# Nanobody mutations against an Ig-like domain-containing protein from Araneoidea

Target sequence: MKTVQFECEAKGSRPPAIISWRKGSYKLKNAETRVSAQGNVTTSTLTITATSDDNGKFLYCQADNPAIPGSAIEDGWKLDVHCR

Starting nanobody, numbered sequentially along the chain: QVQLVESGGGLVQAGGSLRLSCAASGNLYGVNSVGWYRQTPGSQRELVATISDPKYLGAGNTNYVDSVKGRFTISGDNAKNTVYLQMSSLKPEDTAVYYCNLKLSPRGRLMRISYWGQGTQVTVSS

The predicted pose of the binder on its target:
Amino acid sequence: MKTVQFECEAKGSRPPAIISWRKGSYKLKNAETRVSAQGNVTTSTLTITATSDDNGKFLYCQADNPAIPGSAIEDGWKLDVHCR
Amino acid sequence: QVQLVESGGGLVQAGGSLRLSCAASGNLYGVNSVGWYRQTPGSQRELVATISDPKYLGAGNTNYVDSVKGRFTISGDNAKNTVYLQMSSLKPEDTAVYYCNLKLSPRGRLMRISYWGQGTQVTVSS
Repeated sequence: MKTVQFECEAKGSRPPAIISWRKGSYKLKNAETRVSAQGNVTTSTLTITATSDDNGKFLYCQADNPAIPGSAIEDGWKLDVHCR
Repeated sequence: QVQLVESGGGLVQAGGSLRLSCAASGNLYGVNSVGWYRQTPGSQRELVATISDPKYLGAGNTNYVDSVKGRFTISGDNAKNTVYLQMSSLKPEDTAVYYCNLKLSPRGRLMRISYWGQGTQVTVSS
């Protein structure tokens, strides 16, 4: 099994950004989150053990300022599992 | 996609030397850190050596955990897409699985990606 770590970083948000993850339309729960000492950088780390079933799916992270509805920004990455 | 393949591990007597290699393949655009980590059973994976802010796999600031300073040297070869760990004056406490790590931070993206190799065993006998 292969593991890949993804980090998603949101800077400059006050209050601290909320980062969420999804694979396709499926929301993921097992991310580790850190907020900087100044409270303005949020970093979320997600570890994925990739299987062939994940090949071609998109992993997304979304960073949202909770004080500003509709402020979310998103980044996506295509999972590429060519173990065979 | 990036793949990392470690090699060069093995059994060596205390005081000996080994050179680990990590061959990287795939799209390396946006590399900002390469390095070596090690892990023993029941412990967290520990940083050994990194090159931060490299010009691809070559130049950058090197950093070492204190226990290996003066004994281990990290280097890179951009022509071969390979990172090395030269280990000298090996001690039994250096026994571990050694993992290559490569971090990508492409400009303009929220997401950063960390790739790991499968590991290579280093065993130092007294």

All structures and binding outcomes here come from computed models of the complex, not from measurements.

## Design 1: L110V/I113P

Does the L110V/I113P variant retain less predicted affinity than the parent sequence, the best design so far?

Prediction: Yes, it retains less. Both mutations lie in the binder's CDR3 loop. Neither the starting nanobody nor the variant docks convincingly, so contacts cannot explain the difference. The starting sequence remains the parent.

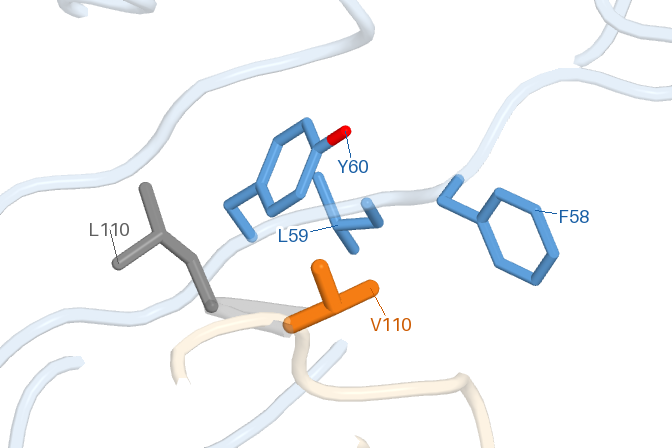
L110V near target F58, L59 and Y60, with the old binder laid onto the new pose, the old side chain gray, the new one orange and target residues blue. These views use one predicted model apiece and draw its polar contacts as dashes; only those that persist from model to model count as bonds in the text.

## Design 2: R109H/L110M

Does R109H/L110M weaken modelled binding?

Prediction: No, it strengthens it. CDR3 now settles against the target's strands. Binder H109 hydrogen-bonds to and rests on target D75. Binder M110 packs against target C8, C61, A63, I73, E74 and D75, with backbone hydrogen bonds to E9 and D75. Flexible methionine may suit this partly nonpolar patch, though either mutation could be responsible. Both carry forward.

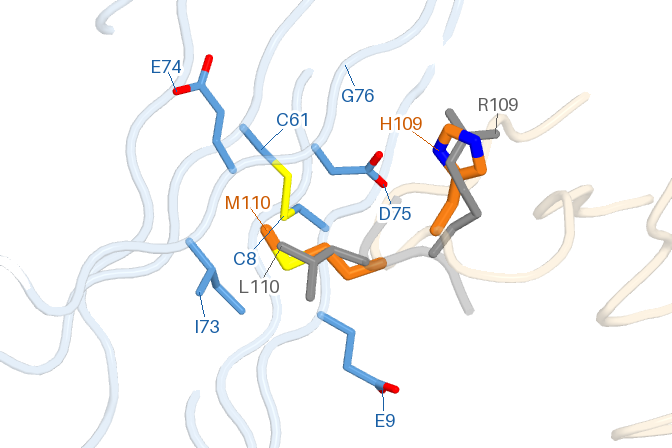
R109H and L110M with target C8, E9, C61, I73 and D75.

## Design 3: M111L

Does M111L weaken or strengthen predicted binding?

Prediction: It weakens it. In the parent sequence, CDR3's M111 lies against target C8, W21, C61, D75, G76 and W77 and makes a backbone hydrogen bond to D75. With leucine, no reliable pose emerges. Both residues are hydrophobic, so this pocket seems sensitive to shape as well. M111 stays.

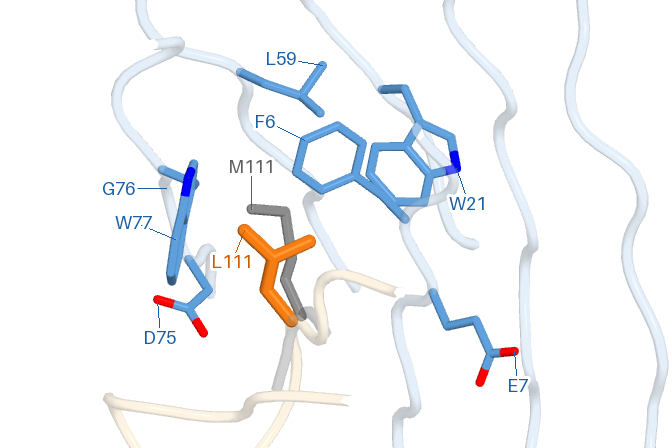
M111L with target F6, W21, L59, D75 and W77.

## Design 4: I113L/S114P

True or false: the I113L/S114P variant is expected to bind less tightly than the parent sequence.

Prediction: True, it binds less tightly. Binder I113 covers target V4, F6 and W77, while binder S114 hydrogen-bonds to target Q5, including backbone to backbone. The variant's placement is uncertain. Proline lacks a backbone NH and could disrupt that pairing, although leucine may contribute. Neither mutation is kept.

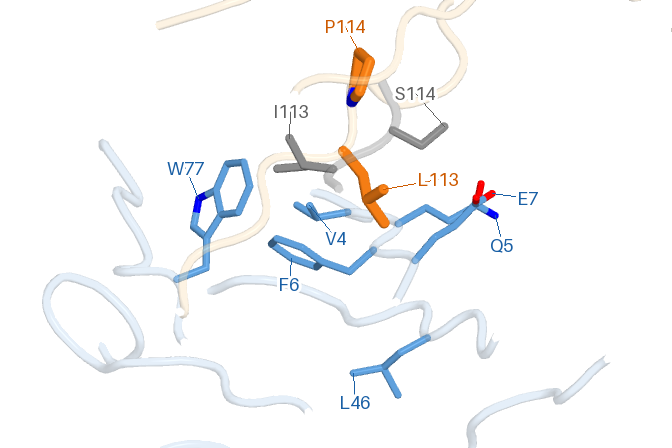
I113L/S114P laid onto the earlier pose, with target V4, Q5, F6 and W77.

## Design 5: H109L/M110N

After H109L/M110N, is the binder predicted to attach better than before?

Prediction: No, it attaches far less well, with no dependable pose. Leucine cannot reproduce the side-chain hydrogen bonding of binder H109 at target D75. Asparagine puts a short polar group where binder M110 meets target C8, C61, A63 and I73. Either change could be costly, and both are discarded.

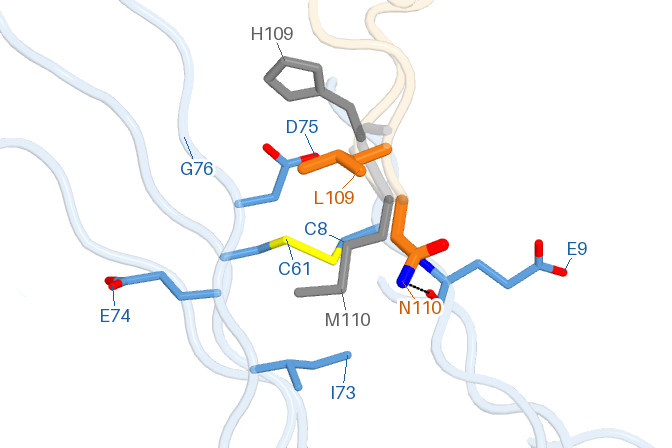
H109L and M110N with target C8, C61, I73 and D75.

## Design 6: M111K

Does the M111K variant retain less computed affinity than the parent sequence?

Prediction: Yes, much less, and it no longer docks convincingly. Lysine is long and flexible like methionine, but its tip is charged. Burying that charge among target W21, C61 and W77 is probably expensive. The binder keeps M111.

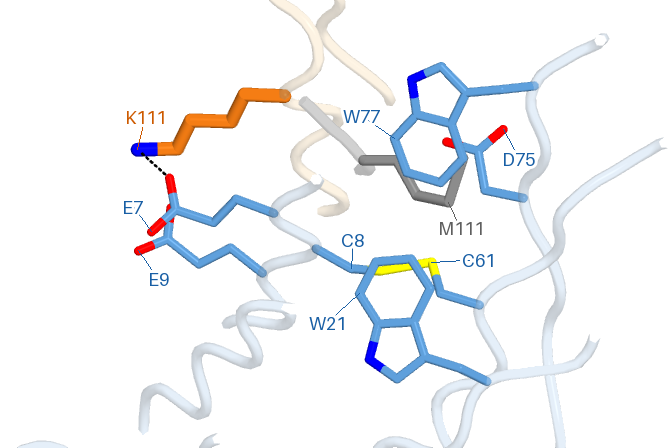
M111K with target C8, W21, C61, D75 and W77.

## Design 7: R112W/I113V

Does R112W/I113V weaken predicted binding?

Prediction: Yes, severely. Binder R112 forms salt bridges with target E7 and E9 and pairs its backbone with E7. Tryptophan removes the positive charge, while valine offers less surface to target V4, F6 and W77. The pose becomes unreliable, plausibly through the lost charge, though the mutations are not tested separately. The parent sequence stands.

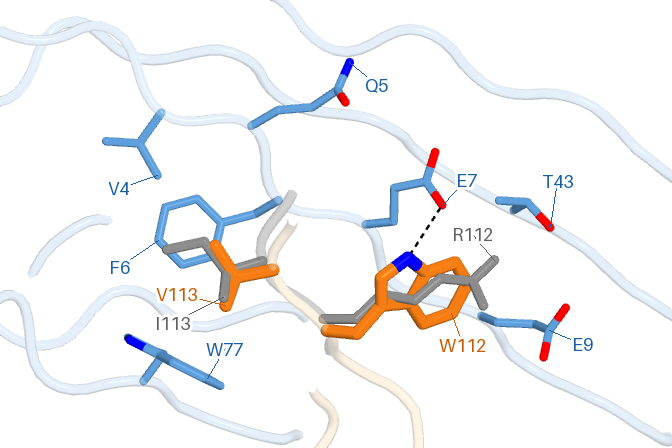
R112W and I113V with target V4, F6, E7, E9 and W77.

## Design 8: M111Q/S114N

Does M111Q/S114N weaken or strengthen modelled binding?

Prediction: It weakens it greatly, leaving no trustworthy pose. Glutamine brings a polar amide to binder M111's site among target W21, C61 and W77, a likely mismatch. Asparagine also changes the residue that hydrogen-bonds to target Q5, so the cause may be shared. Neither is retained.

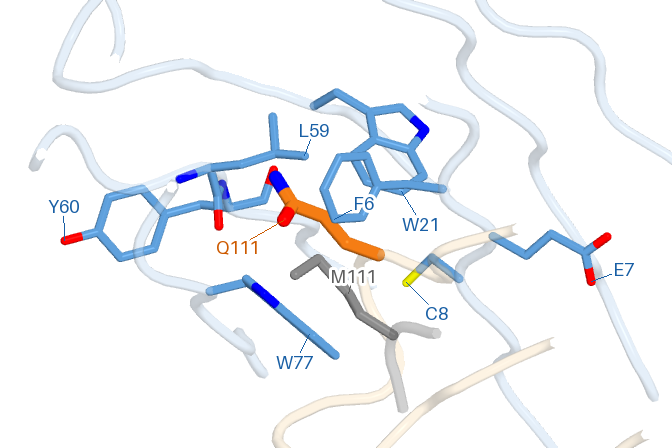
M111Q laid onto the earlier pose, with target F6, W21, L59 and W77.

## Design 9: S114I

True or false: the S114I variant is expected to bind less tightly than the parent sequence.

Prediction: False; it binds far more tightly. Binder I114 gives up serine's side-chain hydrogen bond to target Q5 but keeps the backbone pairing, and packs against both Q5 and E7. Binder R112 also gains packing on target E9.

Isoleucine favors an extended strand and can cover the carbon portions of polar side chains, which apparently outweighs the lost bond. S114I joins the parent sequence.

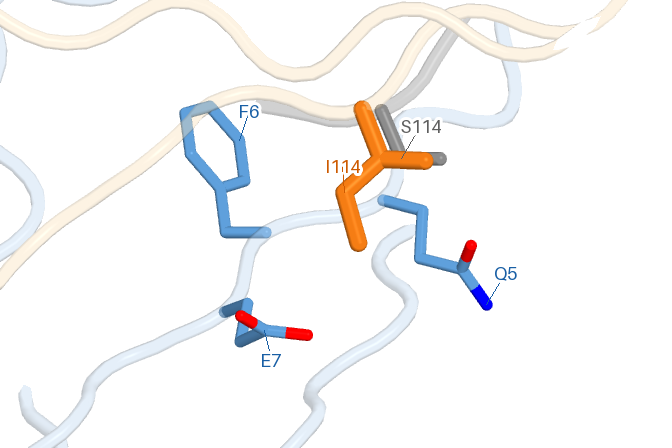
S114I with target Q5, F6 and E7.

## Design 10: G30N/M111I

After G30N/M111I, is the binder predicted to attach better than before?

Prediction: No, about as before. Binder position 30, in CDR1, makes no lasting target contact with either residue. In the current parent, M111 reaches target F6, W21, L59, Y60, C61, D75, G76 and W77. Isoleucine keeps most of this, including the backbone bond to D75, but misses L59 and Y60. Binder H109 gains a hydrogen bond to target G76's backbone, while binder M110 loses target A63.

Isoleucine seems to fit where leucine does not, although leucine's test lacks I114. The parent sequence is unchanged.

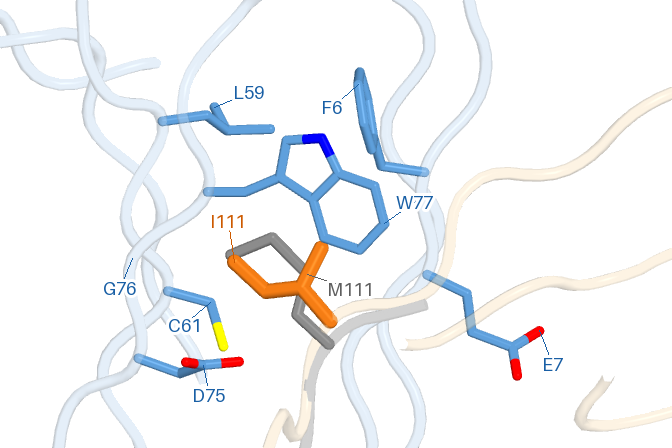
M111I with target F6, L59, C61, D75 and W77.

## Design 11: K103I

Does the K103I variant retain less predicted affinity than the parent sequence?

Prediction: Yes, it retains less. K103, in CDR3, packs on target E7 and forms a salt bridge with it; isoleucine makes no consistent target contact. Binder H109 picks up target W77, but binder M110 and R112 lose packing on target A63 and E9, respectively. The missing charge pair is the likeliest cause, and K103 stays.

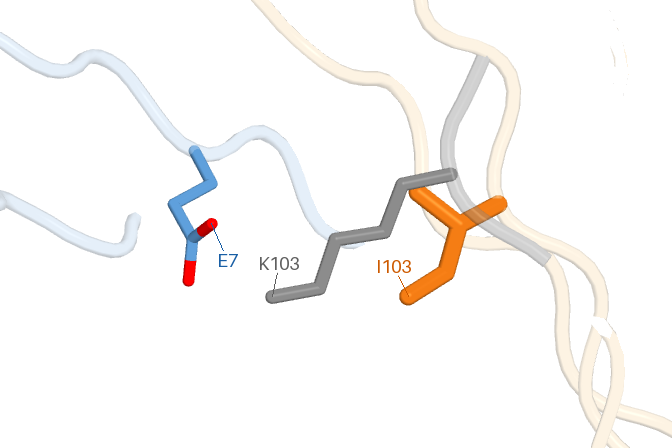
K103I with target E7.

## Design 12: R112N/I114G

Does R112N/I114G weaken computed binding?

Prediction: Yes, sharply, and the pose is no longer credible. Asparagine cannot replace binder R112's salt bridges to target E7 and E9. Glycine removes binder I114's packing on target Q5 and E7 and may loosen the paired backbone. Their separate costs are unknown, and both are dropped.

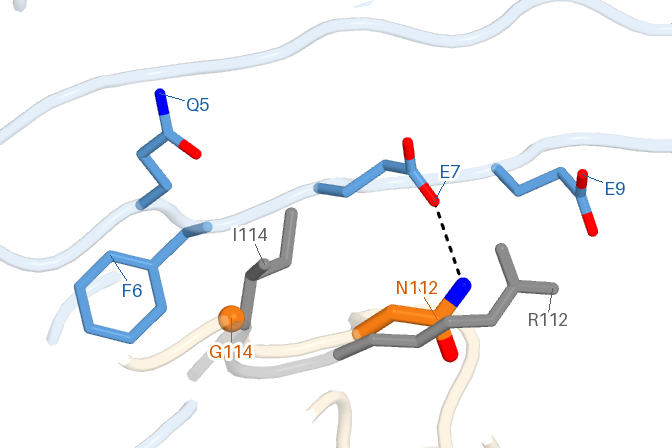
R112N and I114G with target Q5, F6, E7 and E9.

## Design 13: L104H/I114L

Does L104H/I114L weaken or strengthen predicted binding?

Prediction: Neither; it holds steady. Binder position 104, in CDR3, only grazes target W77 as leucine or histidine. Binder L114 preserves the backbone bond to target Q5 and the packing on Q5 and E7, and also touches F6. Another aliphatic side chain appears to serve here, but the parent sequence keeps its place.

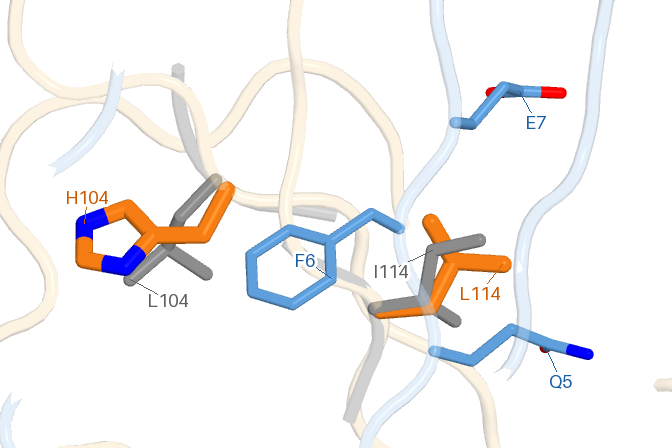
L104H and I114L with target Q5, F6 and E7.

## Design 14: K103L/R112L

True or false: the K103L/R112L variant is expected to bind less tightly than the parent sequence.

Prediction: True, it binds far less tightly and has no convincing placement. The binder loses both K103's salt bridge to target E7 and R112's bridges to E7 and E9. Leucines probably leave these acidic residues without suitable partners. Both positive residues stay.

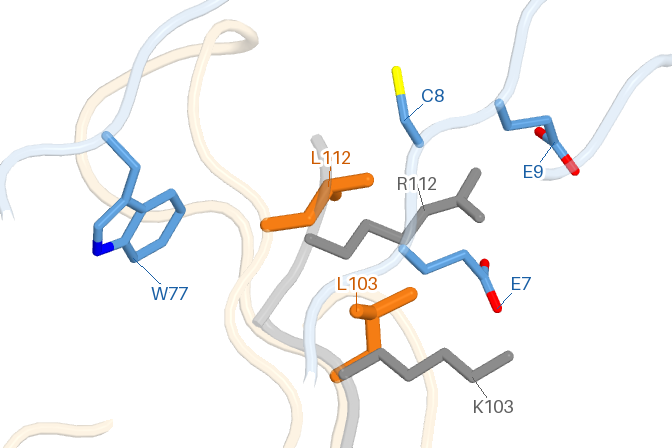
K103L/R112L laid onto the earlier pose, with target E7, C8, E9 and W77.

## Design 15: I113P/I114V

After I113P/I114V, is the binder predicted to attach better than before?

Prediction: No, about as before. Binder P113 still meets target F6 and W77, though not V4. Binder V114 keeps the backbone bond to target Q5 and packs on Q5, F6 and E7. Elsewhere, binder H109 gains target W77, while binder K103 comes near the like charge of target R34.

Proline may be tolerated at 113 because this position contributes packing rather than backbone hydrogen bonds. The parent sequence is retained.

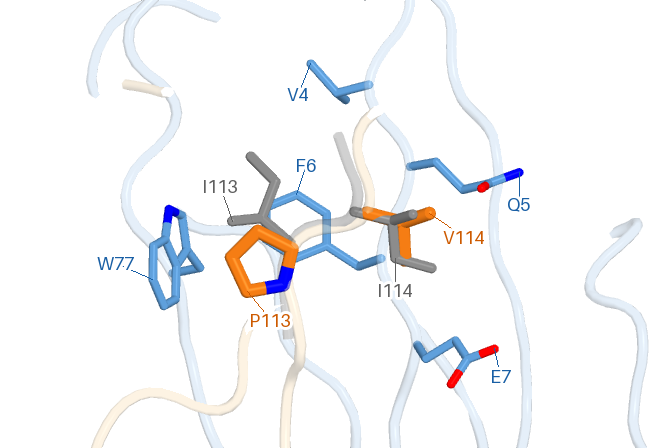
I113P and I114V with target V4, Q5, F6, E7 and W77.

## Design 16: K103N

Does the K103N variant retain less modelled affinity than the parent sequence?

Prediction: Yes, it retains less. Binder N103 loses lysine's contact with target E7, and binder R112 loses its salt bridge and packing with E9. Binder M110 also leaves target A63. New packing of binder H109, R112 and Y115 on target W77, E7 and V4, respectively, does not compensate.

Since polar asparagine and nonpolar isoleucine both fall short, lysine's charge and reach probably matter. K103 remains.

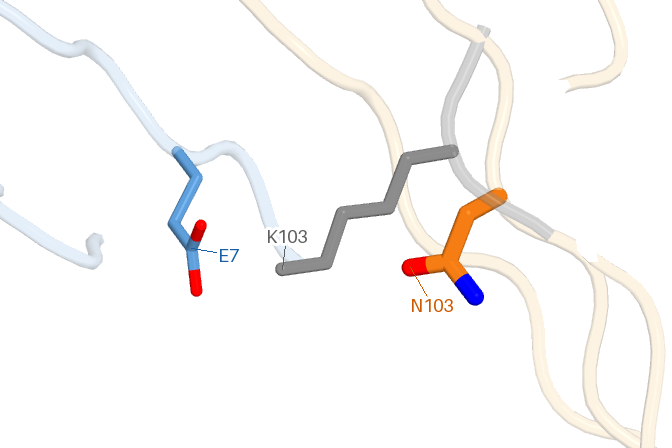
K103N with target E7.

## Design 17: M110T/R112M

Does M110T/R112M weaken predicted binding?

Prediction: Yes, by a wide margin, with no reliable docking. Threonine is probably too short to span binder M110's patch around target C8, C61 and I73. Methionine has much of R112's length but no charge for target E7 and E9. Either could account for the result, and neither carries forward.

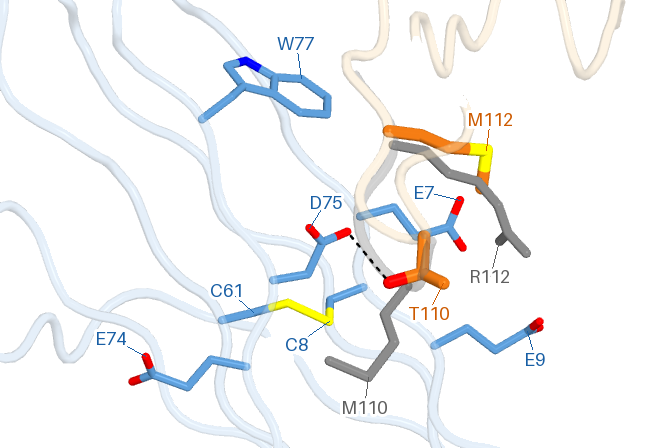
M110T and R112M with target E7, C8, E9, C61 and D75.

## Design 18: L57F/S105G

Does L57F/S105G weaken or strengthen computed binding?

Prediction: It strengthens it. Binder position 57, in CDR2, has no persistent target contact before or after. In CDR3, G105 brushes target W77, whereas serine makes no stable contact, and binder M110 gains packing on target E9.

These small changes do not clearly explain the gain. Glycine might help the loop settle, but neither mutation is isolated. Both enter the parent sequence.

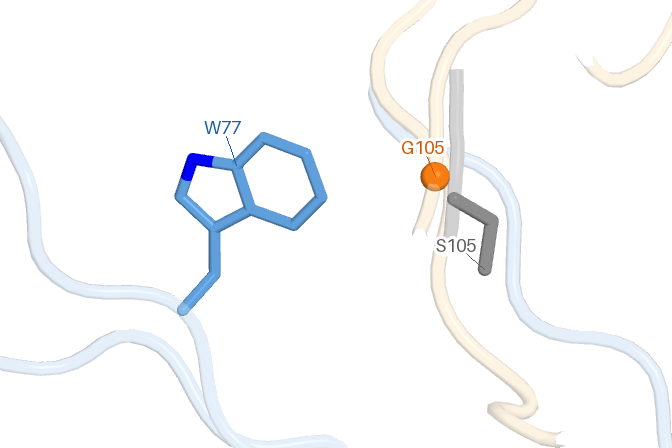
S105G with target W77.

## Design 19: Y29S/M111I

True or false: the Y29S/M111I variant is expected to bind less tightly than the parent sequence.

Prediction: False; binding is roughly equal. Binder position 29, in CDR1, has no regular target contact as tyrosine or serine. Binder I111 loses target F6 and L59 but keeps W21, Y60, C61, D75, G76 and W77, along with the backbone bond to D75. Isoleucine again looks like a workable substitute, and the parent sequence stays.

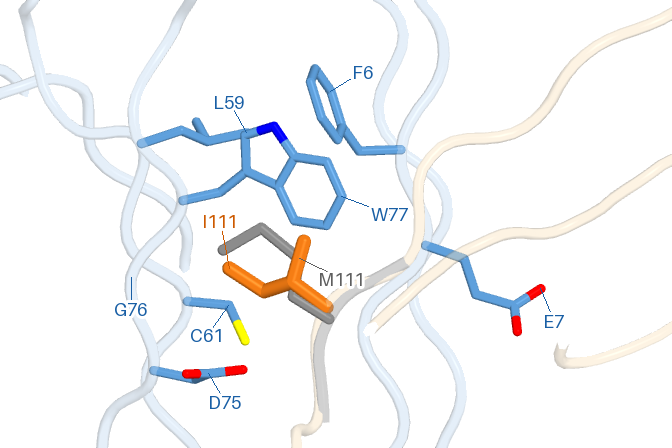
M111I with target F6, L59, C61, D75 and W77.

## The best design

Design 18 is best overall, carrying L57F/S105G/R109H/L110M/S114I. Its predicted binding is far better than the start's, and its interface is modelled with moderate confidence.

Final sequence: QVQLVESGGGLVQAGGSLRLSCAASGNLYGVNSVGWYRQTPGSQRELVATISDPKYFGAGNTNYVDSVKGRFTISGDNAKNTVYLQMSSLKPEDTAVYYCNLKLGPRGHMMRIIYWGQGTQVTVSS

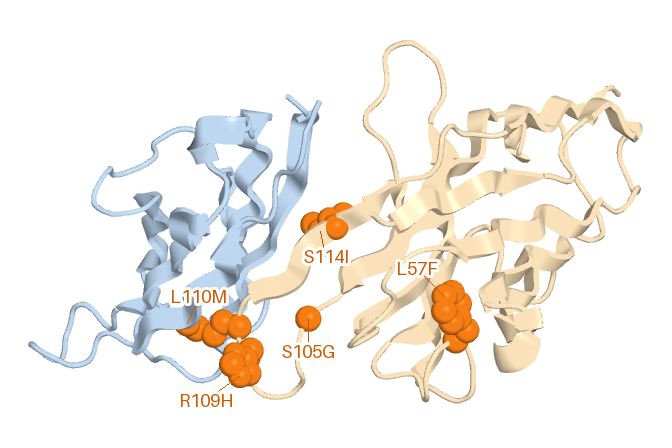
The final complex, with the target pale blue, the binder pale orange and side chains that differ from the start as orange spheres.

## What this target wants from a binder

The predictions favor an extended CDR3 whose backbone at 110, 112 and 114 pairs with target E9, E7 and Q5. Binder H109 adds a hydrogen bond to target D75, and framework W116 adds one to Q5.

They favor hydrophobic side chains at binder 110, 111, 113 and 114. Methionine suits 110, against target C8, C61, A63 and I73. Methionine or isoleucine suits 111, among target W21, C61 and W77. Position 113 covers target F6 and W77 as isoleucine or proline. At 114, isoleucine clearly beats serine, and leucine and valine appear comparable to it.

They also favor long, positive side chains at binder 103 and 112, facing the target's acidic E7 and E9.

The models argue against neutralizing K103 or placing lysine or leucine at 111. With less certainty, because the evidence comes from paired mutations, they also disfavor replacing R112, short polar residues at 110, glutamine at 111, and proline or glycine at 114.